The target is a NUDIX domain-containing protein from Burkholderiales.

Target sequence: MTRMQSVVDVHVLFLNDQNECLFIQRANTGHRDGQYSLVAGHLEPGESIEACAIRESMEEAGVTIAPGTLDFALVMRRDSEQNRISFFLSCRSWEGVLTNMEPHKCSGFVWAKLDYPPAPTVDYVANALERIREGVQLADFKP

Starting minibinder sequence: SNRNFDELTPEERRAHLDAFAEALADQGVDVAELDDPNSPIGKFLRAQEEQGASAEDLDSFRDIIRRQ

Here is the predicted structure of the unmutated complex.
Amino acid sequence: MTRMQSVVDVHVLFLNDQNECLFIQRANTGHRDGQYSLVAGHLEPGESIEACAIRESMEEAGVTIAPGTLDFALVMRRDSEQNRISFFLSCRSWEGVLTNMEPHKCSGFVWAKLDYPPAPTVDYVANALERIREGVQLADFKP
Amino acid sequence: SNRNFDELTPEERRAHLDAFAEALADQGVDVAELDDPNSPIGKFLRAQEEQGASAEDLDSFRDIIRRQ
Repeated sequence: MTRMQSVVDVHVLFLNDQNECLFIQRANTGHRDGQYSLVAGHLEPGESIEACAIRESMEEAGVTIAPGTLDFALVMRRDSEQNRISFFLSCRSWEGVLTNMEPHKCSGFVWAKLDYPPAPTVDYVANALERIREGVQLADFKP
Repeated sequence: SNRNFDELTPEERRAHLDAFAEALADQGVDVAELDDPNSPIGKFLRAQEEQGASAEDLDSFRDIIRRQ
């Protein structure tokens, strides 16, 4: 019997001194273009959740995150057919200036409060932010 | 449906935790993270315990990942 391949991705909530979160606007990706999302990417084989978050933050936003400084916020199961598991980590400390390093896939960055995300925000991301504000740490999402 | 974790039965909670562990194992997550309480997975497991996950549920999560 063939088992469906699971997918794990990791999202980073950069939180500034005003408790705003960094959103990135998708462009030319083929999925949800024009919508706001977070710095994120797929877990690679042999990679820790923390290492994935650190790697994606450098690749997409050009910043360095020290190990041990990321906090857990939420784990969400959001596609029962593919068993997609999305981790959300928060980050309040980084080195460098958050810079759009992938302008061919991202049209810009914006800071916004978690309770007032930019419009439109990707549906599962918006749901995750609501769950995080509620103190929920484990969730399902079905569009 | 979109439900809060605290609305799940013990069996549903266990099934979700097992599914998360299976996805992590399938992707080859670094198992050393399980032993680091300051890692994101370590913090996740502590949060589940605080929300009422049983020791058996948490042991199952770790066992699934370690058997990879």

Nothing here was measured: all structures and effects on binding come from computational prediction.

## Candidate 1: L17I

Problem: What happens when L17I moves a side-chain branch closer to the backbone in binder helix 1?

Solution: Predicted binding is about the same. Leucine only grazes target L138, while isoleucine makes no steady contact, and binder F44 also loses its packing against that residue. The starting design remains the running best.

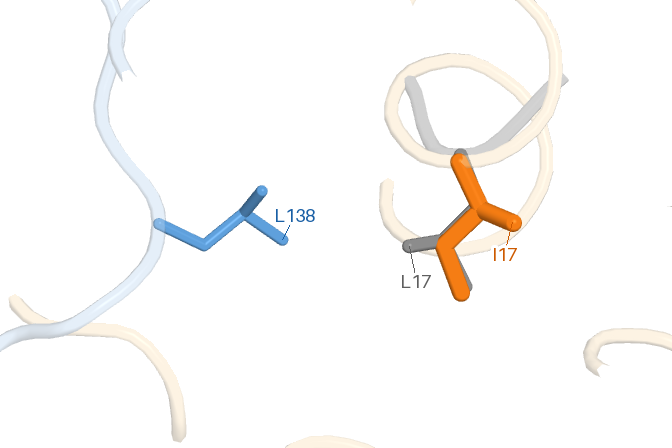
L17I beside target L138, with the old side chain gray, the new one orange and the target blue. Here and below, any dashes link polar atoms that lie close in one sampled model; the text follows the consensus of the predictions, so the two can differ.

## Candidate 2: R3Y

Problem: R3Y replaces a positive charge with an aromatic ring in the binder's N-terminal loop. How does it fare?

Solution: Modelled binding holds level, so the running best stands. Tyrosine packs against target D140 and forms a backbone-to-backbone hydrogen bond with it, where arginine made only glancing contact. Binder H16 loses its own hydrogen bond and packing there, so gain and loss may cancel.

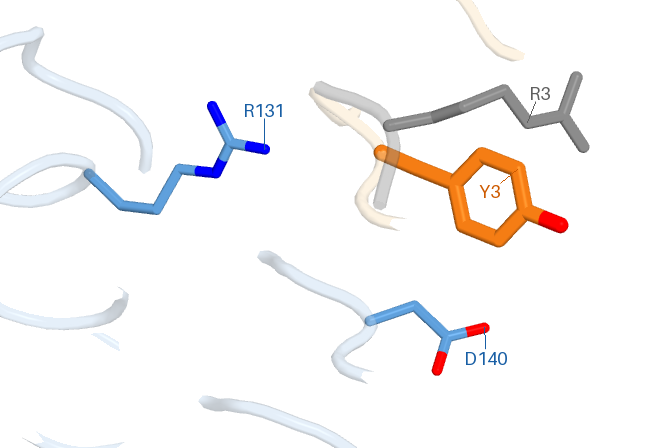
R3Y with target R131 and D140.

## Candidate 3: Q51A

Problem: Does removing an amide from binder helix 3 with Q51A matter?

Solution: No appreciable change in binding is predicted, and the substitution is dropped. The hydrogen bond to target Q137 disappears, as does binder H16's packing against target D140. Water can often replace a polar partner, which may explain the tolerance.

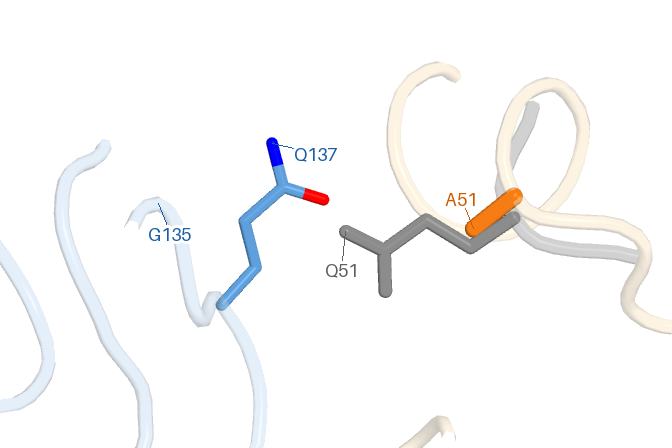
Q51A with target G135 and Q137.

## Candidate 4: Q27A

Problem: What follows when Q27A trims a glutamine in binder helix 1?

Solution: It is predicted to strengthen binding and becomes the running best. Alanine gives up a hydrogen bond to the backbone of target S6 but still packs against target V8, and binder D26 gains a backbone hydrogen bond to target Q5. A small, helix-favoring nonpolar residue plausibly suits the neighboring valine better.

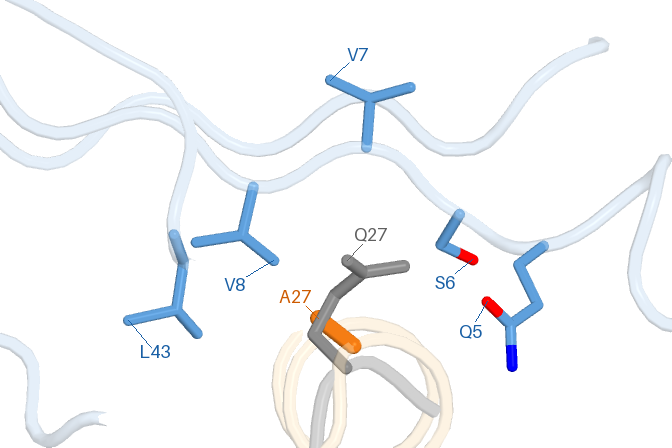
Q27A among target Q5, S6, V7, V8 and L43.

## Candidate 5: D30E

Problem: D30E lengthens an acidic side chain in the loop after binder helix 1. What is the effect?

Solution: The substitution is predicted to weaken binding greatly and is discarded. Aspartate packs against target E47 and S48 and shares a backbone hydrogen bond with the former; glutamate merely brushes target G46. Binder G28 also loses its hydrogen bond to target G46, and binder V29 its packing against target L43. In this design, the loop's fit seems to depend on more than charge.

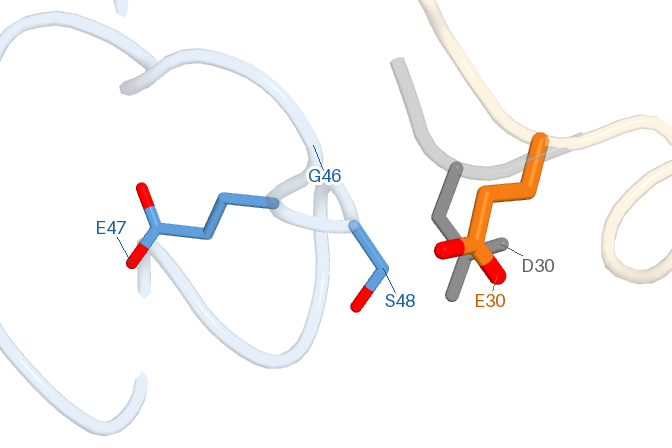
D30E with target G46, E47 and S48.

## Candidate 6: L24E

Problem: How does binder helix 1 respond to the negative charge introduced by L24E?

Solution: Binding is predicted to weaken sharply, so leucine stays. It nestles against target V8, I49 and F87, a hydrophobic patch where a carboxylate would probably shed water without compensation. The candidate cannot be placed reliably on the target, so glutamate's contacts are unknown.

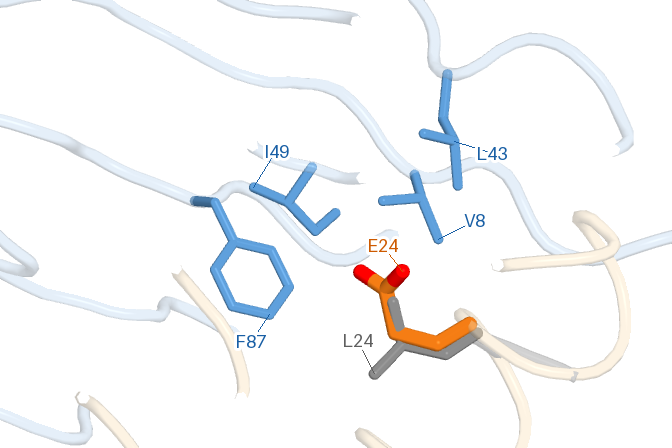
L24E laid onto the earlier design's pose, with target V8, L43, I49 and F87.

## Candidate 7: D30Q

Problem: What does D30Q do by placing a longer, neutral amide in the loop after binder helix 1?

Solution: It is predicted to weaken binding and is set aside. Glutamine hydrogen-bonds to the backbone of target G46, but aspartate's contacts with target E47 and S48 vanish. Binder G28 and V29 again lose their partners, suggesting that extra length disturbs this loop with or without charge.

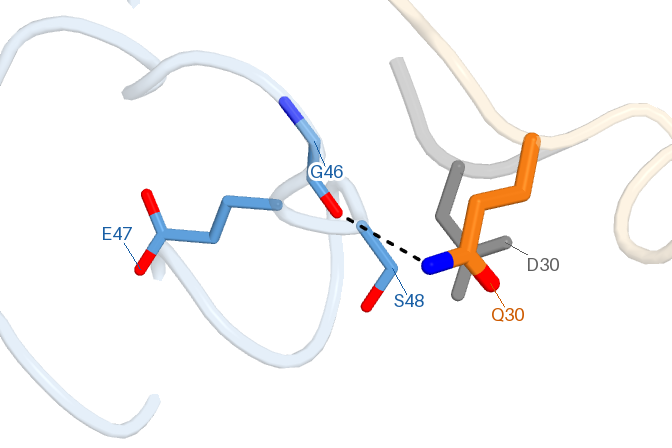
D30Q with target G46, E47 and S48.

## Candidate 8: V29R

Problem: V29R puts a long, positive side chain in the same binder loop. What results?

Solution: A large weakening of binding is predicted, and valine is retained. Its packing against target L43 gives way to arginine's glancing contacts. Binder A27 separates from target V8, and binder D30 loses its backbone hydrogen bond to target E47. A compact nonpolar residue likely fits this spot better.

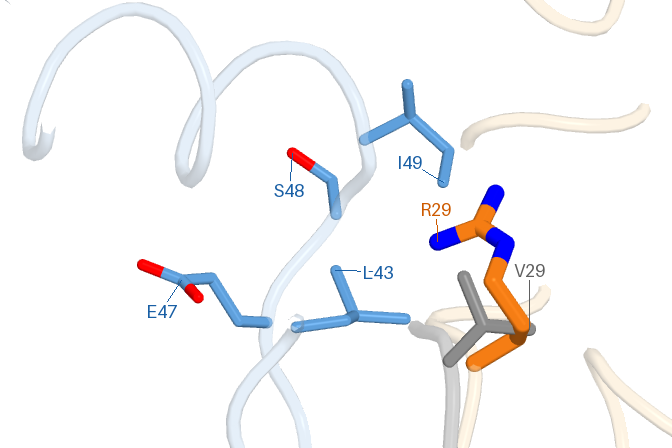
V29R with target L43, E47, S48 and I49.

## Candidate 9: N4D

Problem: Does N4D, turning an amide into an acid in the binder's N-terminal loop, make a difference?

Solution: Computed binding is essentially unchanged, and the running best stands. Asparagine rests against target V136, whereas aspartate finds no lasting partner. Binder D26 also loses its hydrogen bond to target Q5, so neither contact appears essential.

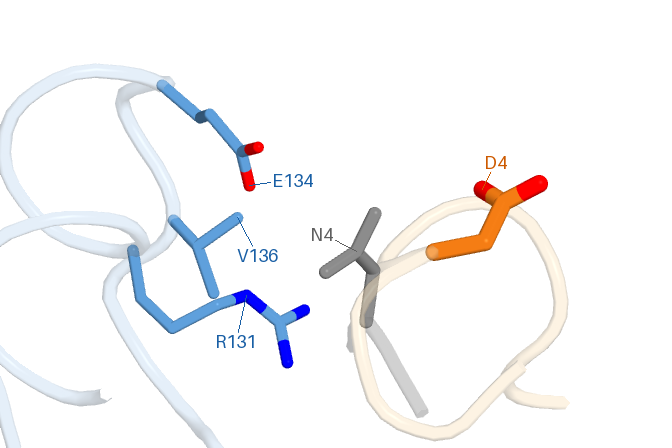
N4D with target R131, E134 and V136.

## Candidate 10: A19S

Problem: A19S adds a hydroxyl to binder helix 1. How does it compare with the running best?

Solution: This candidate is predicted to strengthen binding, and A19S joins Q27A in the running best. Alanine hydrogen-bonds to target N83 through its backbone, while serine can use its side chain. That small polar group may suit the target's amide, even though binder D26 loses its bond to target Q5.

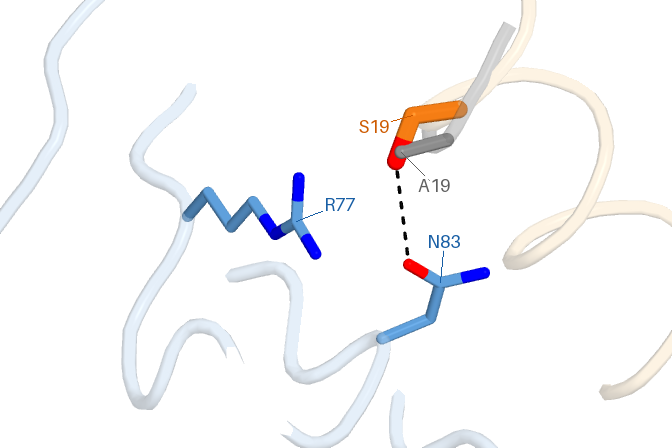
A19S with target R77 and N83.

## Candidate 11: H16L/K43Q

Problem: What comes of H16L/K43Q, which makes binder helix 1 more hydrophobic and removes a charge from helix 3?

Solution: Together they are predicted to strengthen binding, and both enter the running best. Histidine packed against target L138; leucine also reaches target R77 and D140. Glutamine keeps lysine's hydrogen bond to the backbone of target L70, but trades the salt bridge with target D71 for packing against target D71 and F72 and a hydrogen bond to the latter's backbone. Broader contact may help, though neither substitution can be credited alone.

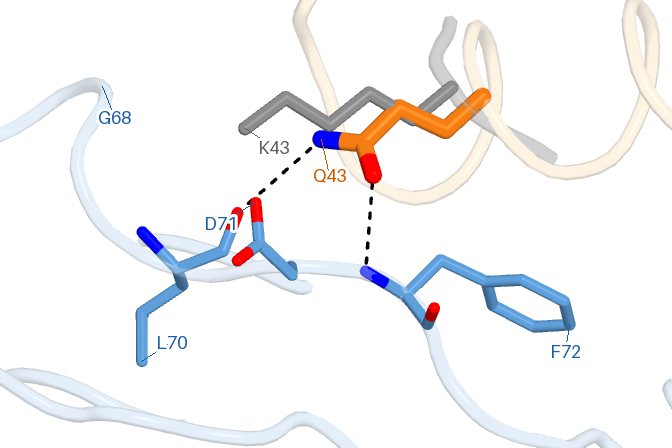
K43Q with target G68, L70, D71 and F72.

## Candidate 12: R3K/G28Q

Problem: R3K/G28Q swaps basic residues near the binder's N-terminus and replaces the glycine after helix 1. What changes?

Solution: Predicted binding stays much the same, so neither is kept. Lysine, like arginine, only skims the target. Glutamine adds packing against target P45 and preserves glycine's backbone hydrogen bond with target G46, a bond that evidently does not require glycine.

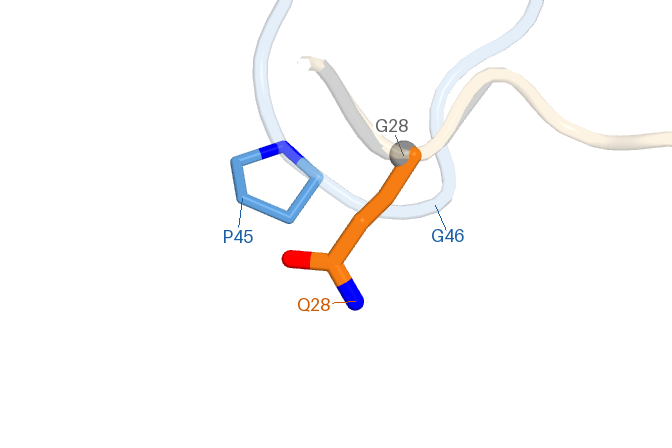
G28Q with target P45 and G46.

## Candidate 13: F20V

Problem: What happens when F20V shrinks a large hydrophobic side chain in binder helix 1?

Solution: Binding is predicted to strengthen, and F20V joins the running best. Valine keeps phenylalanine's packing against target V75 and I85, loses target M76, R77 and L138, and gains target F87. Binder A47 and Q48 now meet target Q137 and L138, respectively, so removing the ring may let helix 3 settle closer.

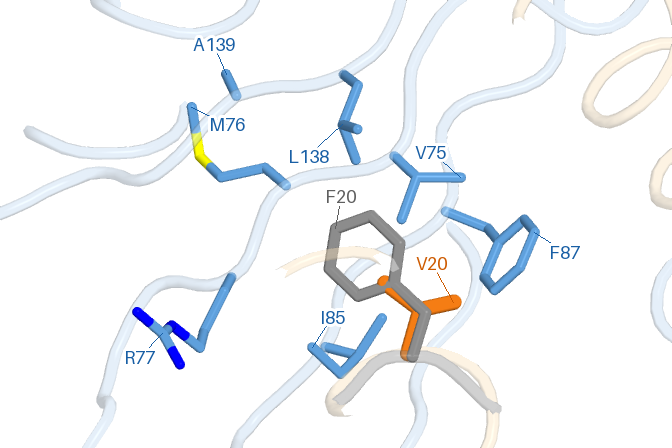
F20V among target V75, M76, R77, I85, F87 and L138.

## Candidate 14: Q48M

Problem: How does Q48M, exchanging an amide for a thioether in binder helix 3, perform?

Solution: It leaves expected binding about level and is not adopted. Methionine keeps glutamine's packing against target L138 and adds target Q137, while binder N2 and N4 also gain contacts. The contacts do not explain why no benefit follows.

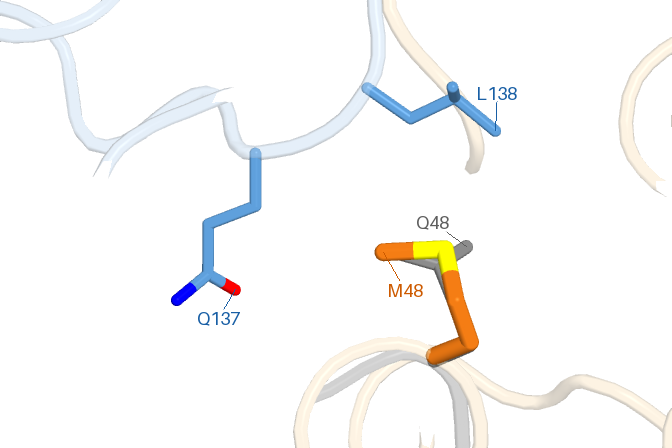
Q48M with target Q137 and L138.

## Candidate 15: D30E

Problem: What does the loop substitution D30E do now that the binder carries H16L/A19S/F20V/Q27A/K43Q?

Solution: This time predicted binding scarcely changes, and aspartate stays. Glutamate again loses the contacts with target E47 and S48. However, binder A27 takes over binder G28's backbone hydrogen bond with target G46, which may cushion the loss. A substitution's effect can depend on the surrounding sequence.

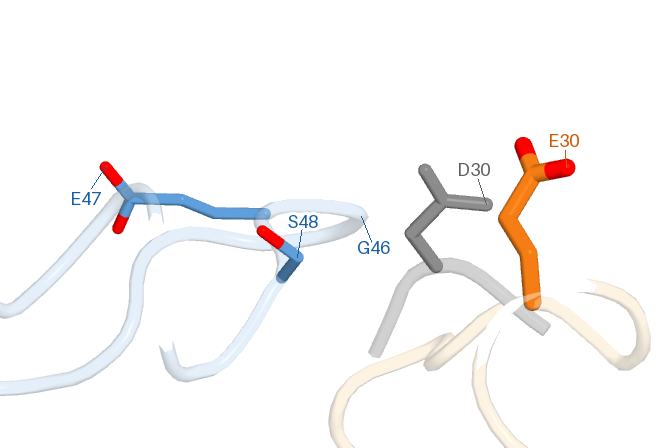
D30E in the updated binder, with target G46, E47 and S48.

## Candidate 16: F5Y

Problem: F5Y adds a hydroxyl to a ring in the binder's N-terminal loop. What is the outcome?

Solution: Modelled binding is comparable, leaving the running best in place. Phenylalanine only grazes target R131, E134 and V136, and tyrosine has no persistent contact, so this position probably contributes little here.

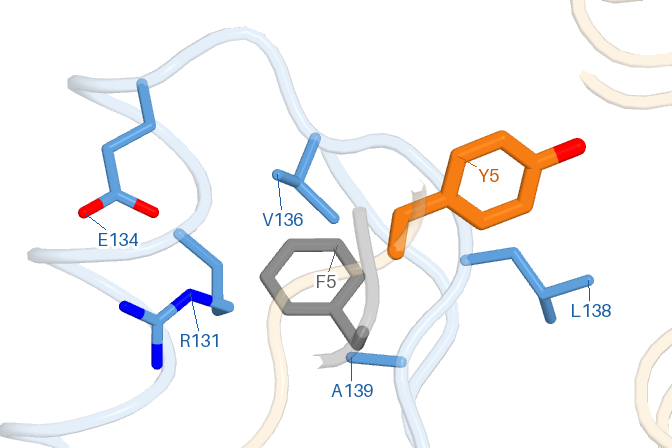
F5Y with target R131, E134, V136, L138 and A139.

## What the predictions favor

The overall best design carries H16L/A19S/F20V/Q27A/K43Q. Together these substitutions are predicted to strengthen binding greatly over the start, with a confidently modelled interface.

Final sequence: SNRNFDELTPEERRALLDSVAEALADAGVDVAELDDPNSPIGQFLRAQEEQGASAEDLDSFRDIIRRQ

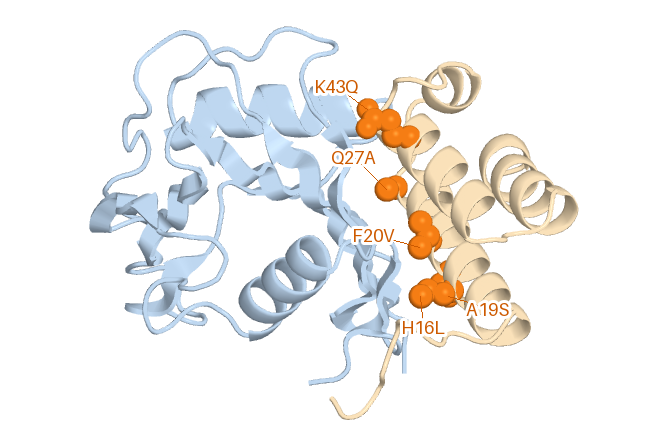
The final complex, with the target pale blue, the binder pale orange and substituted side chains as orange spheres.

The predictions favor a nonpolar center of well-fitted side chains. Binder V20, L24 and A27 cover target V8, V75, I85 and F87, with smaller residues preferred to the originals at positions 20 and 27. Binder P40, I41 and F44 extend the packing, though they were never varied.

Around this center, the favored binder has serine at 19, beside target R77 and N83. It also pairs leucine at 16, against target L138 and its neighbors, with glutamine at 43, bonded to the backbone of target F72. Its loop uses valine at 29 against target L43, and the backbones of positions 28 and 30 to hold target G46 and E47.

The predictions argue against glutamate at binder position 24, arginine at 29 and longer replacements for aspartate at 30, which are neutral at best. The substitutions tried at binder positions 3, 4, 5, 17, 28, 48 and 51 offer no predicted gain, even where they add contacts.